A minibinder for an actinomycete acyl carrier protein

The starting design is a helical minibinder of 91 residues that rests its second and fourth helices against an acyl carrier protein from Actinomycetes.

Starting design: SAEEAARAIIEFYMEKRKEGMSYDEIFSKIFKEFKKEMAEKGGKEEERKVAQEILDSIKKELKKAEENGDEEAKRAARVAYIFWTLFLLIL

Target: MERTGIIEHIRRSLTVALDREVTGLRETTALYEELGLDSAGTLELLLVLEDTLGFEVDPEELETEVFRTAGSLADYVAGHLVTTVDAGATA

Here is the predicted structure of the unmutated complex.
Amino acid sequence: MERTGIIEHIRRSLTVALDREVTGLRETTALYEELGLDSAGTLELLLVLEDTLGFEVDPEELETEVFRTAGSLADYVAGHLVTTVDAGATA
Amino acid sequence: SAEEAARAIIEFYMEKRKEGMSYDEIFSKIFKEFKKEMAEKGGKEEERKVAQEILDSIKKELKKAEENGDEEAKRAARVAYIFWTLFLLIL
């Protein structure tokens, strides 16, 4: 999946998590400061991403940088999409 | 205690999910109650310490659920683990 596709998927998932339309999402958009995301909303965002993209979040890998911007989250997602596909192939 | 809190959180999640309550609503309620109690008892440093103790106990509950093959409890503990990790990161 291309990086721009991941960003668009994050935008759609944010719409669900925030229960409002998210427009003009940039890679530099600060998820907490600009969008007002909180811990509960972030949890929902991650669970939506898991369900729709088919990867499993590892809480031990979560760190502040992951959630700093939409771009940071996209990097995290991209890394885990590869891992999830590889693990599924060997099961 | 942190152990009692962890079990209560996991049981609350499972009960409310059976009733159809969303993840966001469940953890918003848990979060509000925790913040209310901590606001009356201590500062940010004590809050972080208590939250970390709860997270550690949730990890233990996850291991127990994995050993027992209890998929419902395993999912609940994993979701709680993600939430408390996010709380500590955002705090």

Helix 4 supplies most of the contacts. Its Val79, Ile82, Phe83 and Leu86 gather around the target's Leu43, part of a nonpolar surface bordered by acidic residues, while its Arg78 reaches the target's Glu50 and Glu56. Helix 2 adds Tyr23, Asp24 and Phe27. All structures and effects on binding described here are computed estimates, not measurements. Each mutant is made from, and compared with, the best design so far, called the parent.

The first mutant carries F83Y, replacing a helix 4 phenylalanine that lies against the target's Ser39 and Leu43. Edited in this way, the binder is predicted to bind about as strongly as before. Tyrosine keeps both contacts and also reaches the target's Ala40, so the added hydroxyl seems to be accommodated without benefit. The parent is retained.

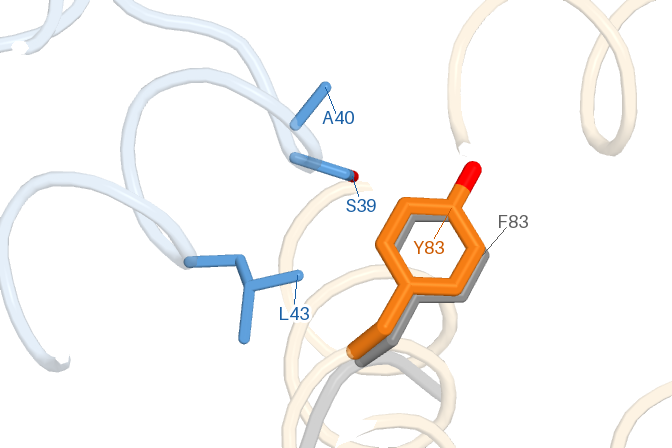
F83Y beside target Ser39, Ala40 and Leu43, with the old side chain in gray, the new one in orange and target residues in blue. Here and below, any dashes link polar atoms that lie close in one sampled model; only those that persist from model to model count as bonds in the text.

Near the end of helix 4, L89Q replaces a leucine touching the target's Leu62 and Glu63. If the binder takes on this replacement, its predicted engagement is preserved. Glutamine forms a hydrogen bond to the backbone of Leu62, while the binder's Leu86 and Ile90 lose packing contacts. Gain and loss may cancel, and the replacement is not kept.

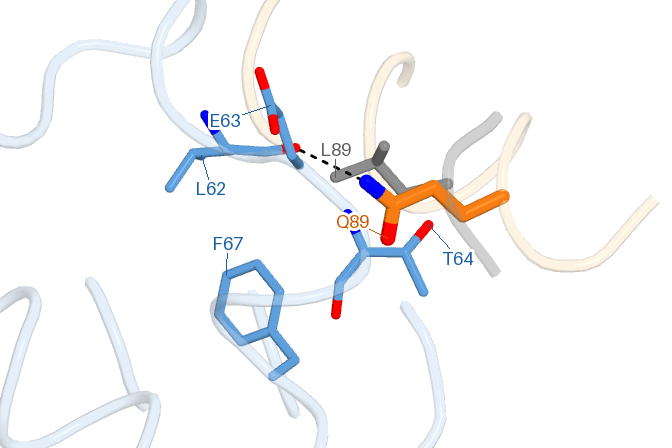
L89Q with target Leu62, Glu63, Thr64 and Phe67.

The next mutant combines I82H and L86E in helix 4. Ile82 contacts the target's Leu43, Val57 and Pro59, and Leu86 contacts its Thr42, Leu43, Leu46 and Phe67. By the model's reckoning, this is a far weaker binder than the parent, and it is dropped. No reliable bound arrangement emerges. Burying polar groups against a nonpolar surface is probably costly, although the two replacements cannot be judged separately.

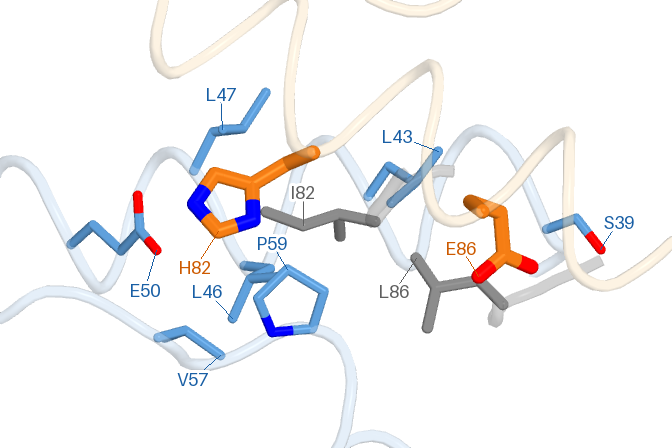
I82H and L86E with target residues including Leu43, Leu46, Val57 and Pro59.

Another pair, T85F and L86Q, alters the same leucine and the neighboring threonine, which touches the target's Leu62. Modeling suggests that the pair greatly loosens binding, so the parent stands. The mutant cannot be placed on the target with confidence. Loss of the nonpolar leucine is again a plausible cause, but the bulky phenylalanine could also interfere.

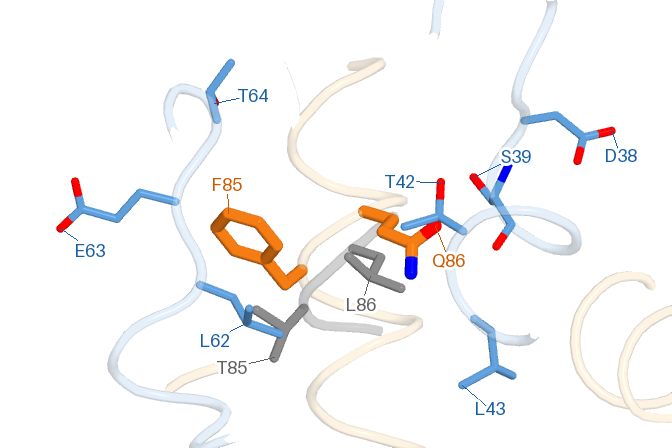
T85F and L86Q with target residues including Thr42, Leu43 and Leu62.

R78G and L86P change that leucine together with the binder's Arg78, which forms salt bridges to the target's Glu50 and Glu56 and a hydrogen bond to its Val57 backbone. These replacements are expected to lower affinity sharply and are discarded. The binder's position is too uncertain for contacts to be assigned. Glycine cannot form the salt bridges and proline tends to disrupt a helix, so either could be responsible.

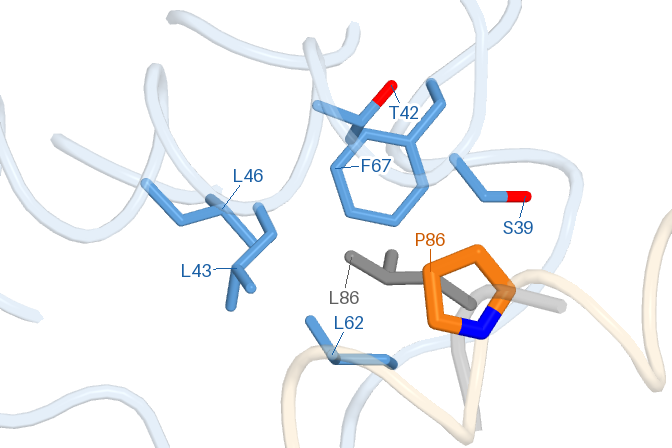
L86P, with the mutant laid onto the parent's pose, near target Thr42, Leu43, Leu46 and Phe67.

F27R in helix 2 and F83L in helix 4 replace two rings that touch the target's Leu43, the second also meeting its Ser39. With both replacements, the binder is predicted to bind less strongly, and neither is kept. Arg27 lies against the target's Ala40 instead, and Leu83 only grazes Leu43. Thinning the cover over Leu43 from both helices at once may explain the loss.

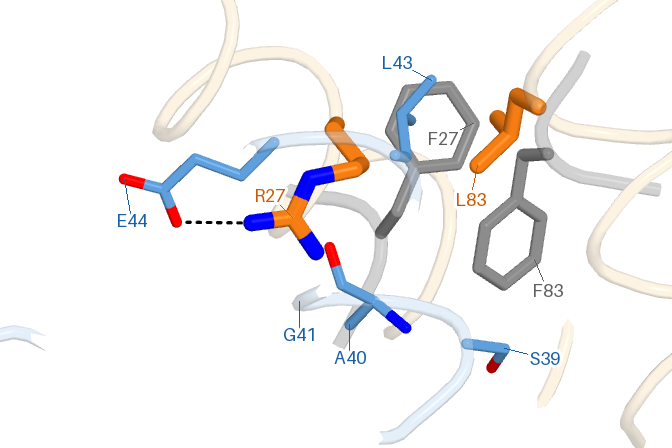
F27R and F83L with target Ser39, Ala40, Gly41, Leu43 and Glu44.

F27M changes only the helix 2 ring that meets the target's Leu43. Engagement is expected to be preserved in this mutant. Methionine maintains the contact, suggesting that a flexible nonpolar chain can serve here as well as an aromatic one. The parent keeps Phe27.

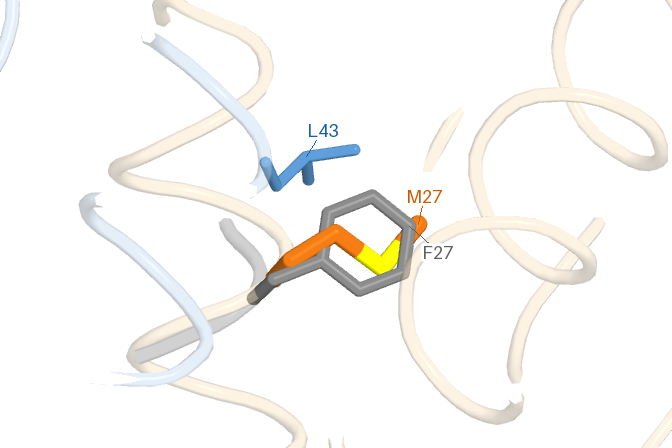
F27M beside target Leu43.

The following mutant pairs D24G with L91N. In helix 2, Asp24 lies against the target's Glu44, bringing two negative charges together, while the terminal Leu91 has no consistent target contact. The model rates this mutant a stronger binder, and it becomes the parent. The backbone of Gly24 hydrogen bonds to Glu44, and Asn91 hydrogen bonds to the target's Ser39. Relief of charge repulsion and both new bonds may contribute, but the shares of the two replacements are unknown.

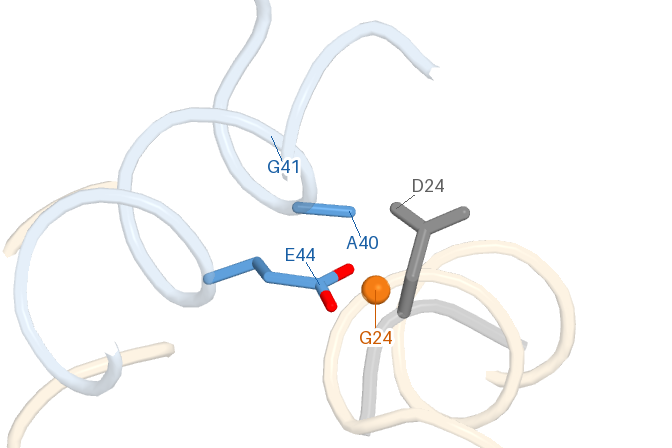
D24G with target Ala40, Gly41 and Glu44.

One turn along helix 2, S28E replaces a serine that just brushes the target's Ala40. The modeled complex suggests essentially no change in binding. Glutamate makes the same marginal contact, probably too peripheral for its charge to matter, and is not carried forward.

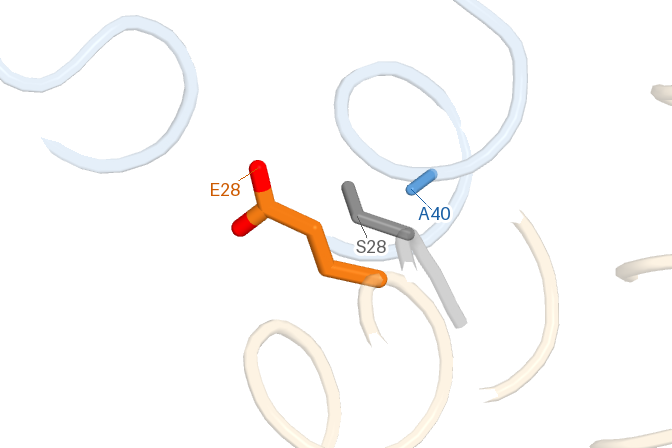
S28E beside target Ala40.

R78H replaces the helix 4 arginine that engages the target's Glu50, Glu56 and Val57 backbone. It is expected to lower affinity, so Arg78 stays. Histidine hydrogen bonds to Glu50 and touches Glu56, but both salt bridges and the backbone bond disappear. A shorter, mostly uncharged side chain appears to suit this acidic patch poorly, even though the binder's Lys59 gains a salt bridge to the target's Glu60.

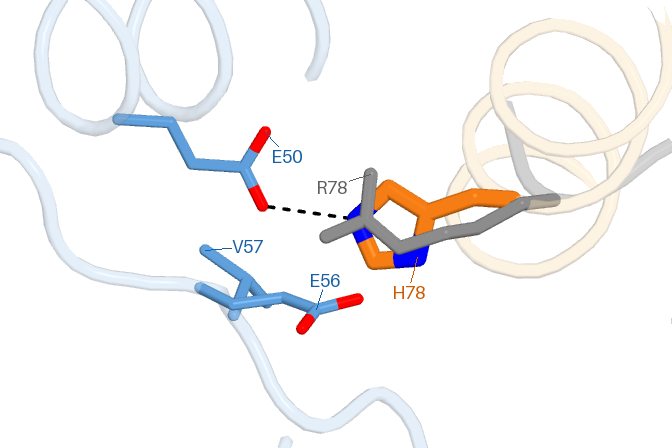
R78H with target Glu50, Glu56 and Val57.

At the start of helix 2, Y23P replaces a tyrosine resting on the target's Leu47. The edited binder is predicted to bind more strongly and becomes the parent. Proline keeps the Leu47 contact, while the target's Glu60 gains a salt bridge from the binder's Lys59 and packing from its Tyr81. Proline is often well suited to the first turn of a helix, and here it may help the binder settle into a better fit.

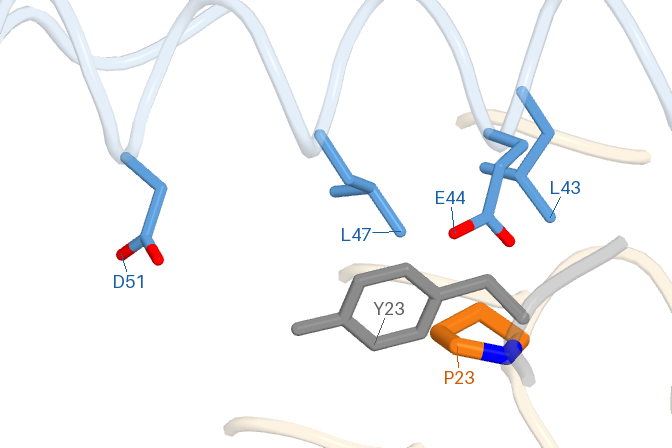
Y23P with target Leu43, Glu44, Leu47 and Asp51.

I82E changes the helix 4 isoleucine seated among the target's Leu43, Val57 and Pro59. If the binder takes on this replacement, its predicted engagement is impaired. Glutamate loses those contacts and sits near the target's Glu50, so lost packing and charge repulsion probably act together. The mutant is set aside.

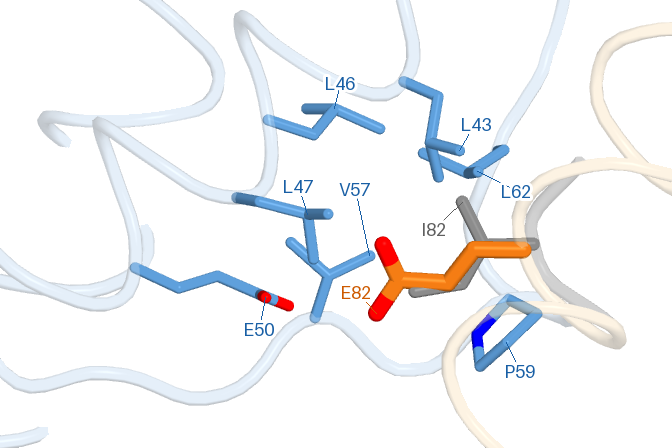
I82E with target residues including Leu43, Glu50, Val57 and Pro59.

A8K and I82L combine a change to that isoleucine with one in helix 1, where Ala8 makes no lasting target contact. By the model's reckoning, the mutant is about as good a binder as the parent, which is retained. Lys8 stays out of the interface, and Leu82 meets the same three target residues as isoleucine, which may explain the similar result.

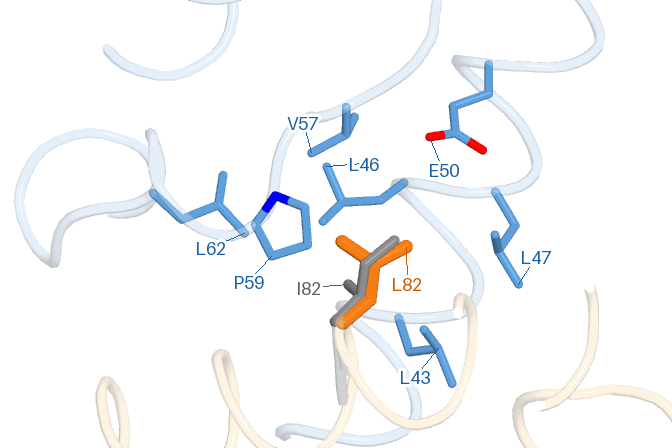
I82L in the double mutant, with target residues including Leu43, Val57 and Pro59.

I82L is next made alone, again replacing the side chain against the target's Leu43, Val57 and Pro59. The modeled complex indicates about the same binding, and Ile82 remains. Leucine reproduces all three contacts. Taken with I82E, this suggests that nonpolar character matters more here than where the side chain branches.

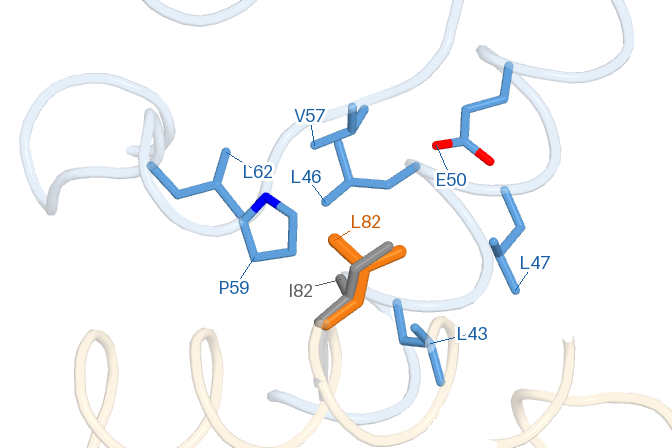
I82L alone, with target residues including Leu43, Val57 and Pro59.

R78K returns to the arginine paired with the target's Glu50 and Glu56. This replacement is expected to leave affinity intact. Lysine keeps both salt bridges and the hydrogen bond to the target's Val57 backbone, and the binder's Arg75 adds a bridge to Glu50. The contrast with histidine points to a need for positive charge on a long side chain. The parent is unchanged.

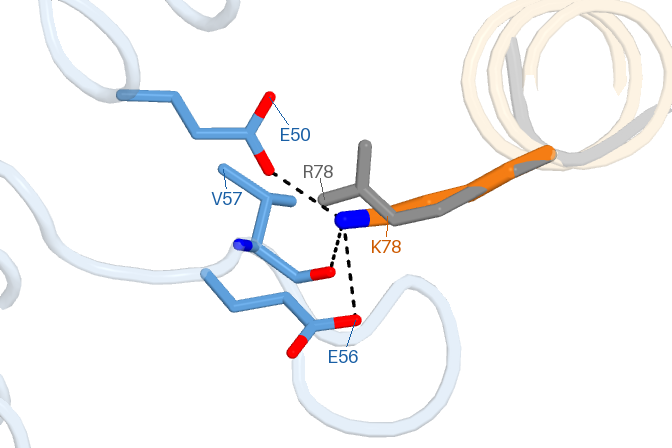
R78K with target Glu50, Glu56 and Val57.

F83G removes the helix 4 ring, which in the present parent covers the target's Ser39, Ala40 and Leu43. So edited, the binder is predicted to bind more strongly, and it becomes the parent. Gly83 scarcely reaches Leu43, but the binder's Phe31 now lies against Ser39 and Ala40, and its Ser22 hydrogen bonds to the target's Glu44. Removing the side chain may let helix 2 approach more closely. Tyrosine would leave no such room, and leucine, seen only alongside F27R, retains much of the bulk.

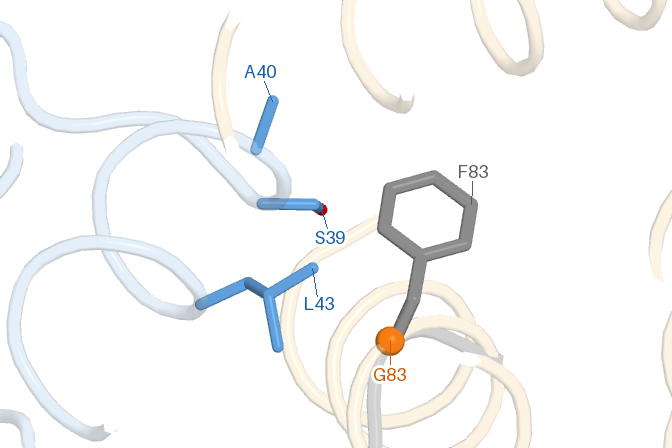
F83G with target Ser39, Ala40 and Leu43.

In helix 1, A6R replaces an alanine with no stable contact to the target. With this replacement, predicted engagement is preserved. Arginine likewise finds no partner on the target, presumably because it is too far away, and it is not adopted.

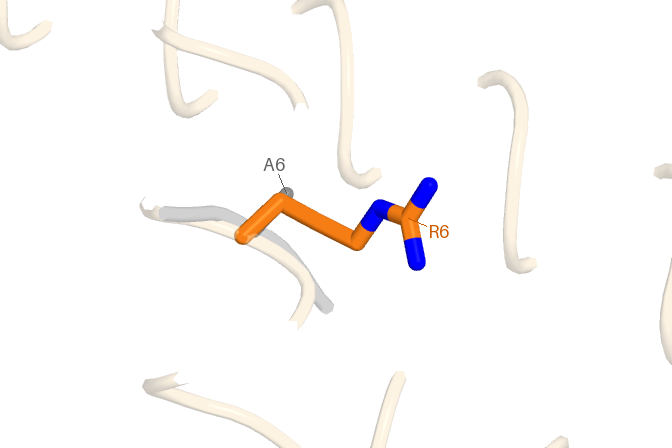
A6R, with no target residue close enough to be drawn.

The best design of the series carries Y23P, D24G, F83G and L91N. Its interface is modeled with confidence, and it is predicted to bind far more strongly than the starting design.

Final design: SAEEAARAIIEFYMEKRKEGMSPGEIFSKIFKEFKKEMAEKGGKEEERKVAQEILDSIKKELKKAEENGDEEAKRAARVAYIGWTLFLLIN

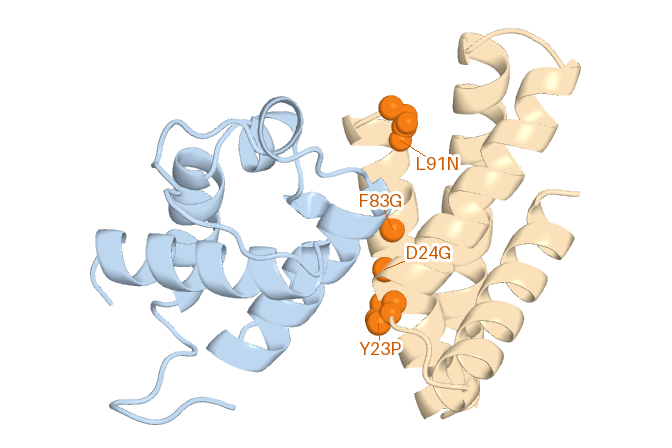
The whole final complex, with the target in pale blue, the binder in pale orange and side chains that differ from the start as orange spheres.

For this target, the predictions favor a nonpolar face on helix 4. Isoleucine or leucine at binder position 82 and leucine at 86, supported by Val79, cover the surface around the target's Leu43, and phenylalanine or methionine at 27 joins them from helix 2. At the acidic border, they favor arginine or lysine at binder position 78, facing the target's Glu50 and Glu56. The best design also meets the target's Glu60 with Lys59 and Tyr81.

Larger side chains are not always preferred. The predictions favor proline at binder position 23, glycine at 83, and glycine at 24 together with asparagine at 91, an arrangement that offers hydrogen bonds to the target's Glu44 and Ser39. They argue against an acid at binder position 82 and against losing the positive charge at 78. On the less direct evidence of double mutants, a design should also avoid an acid at 24, polar residues or proline at 86, and uncovering the target's Leu43 at binder positions 27 and 83 together.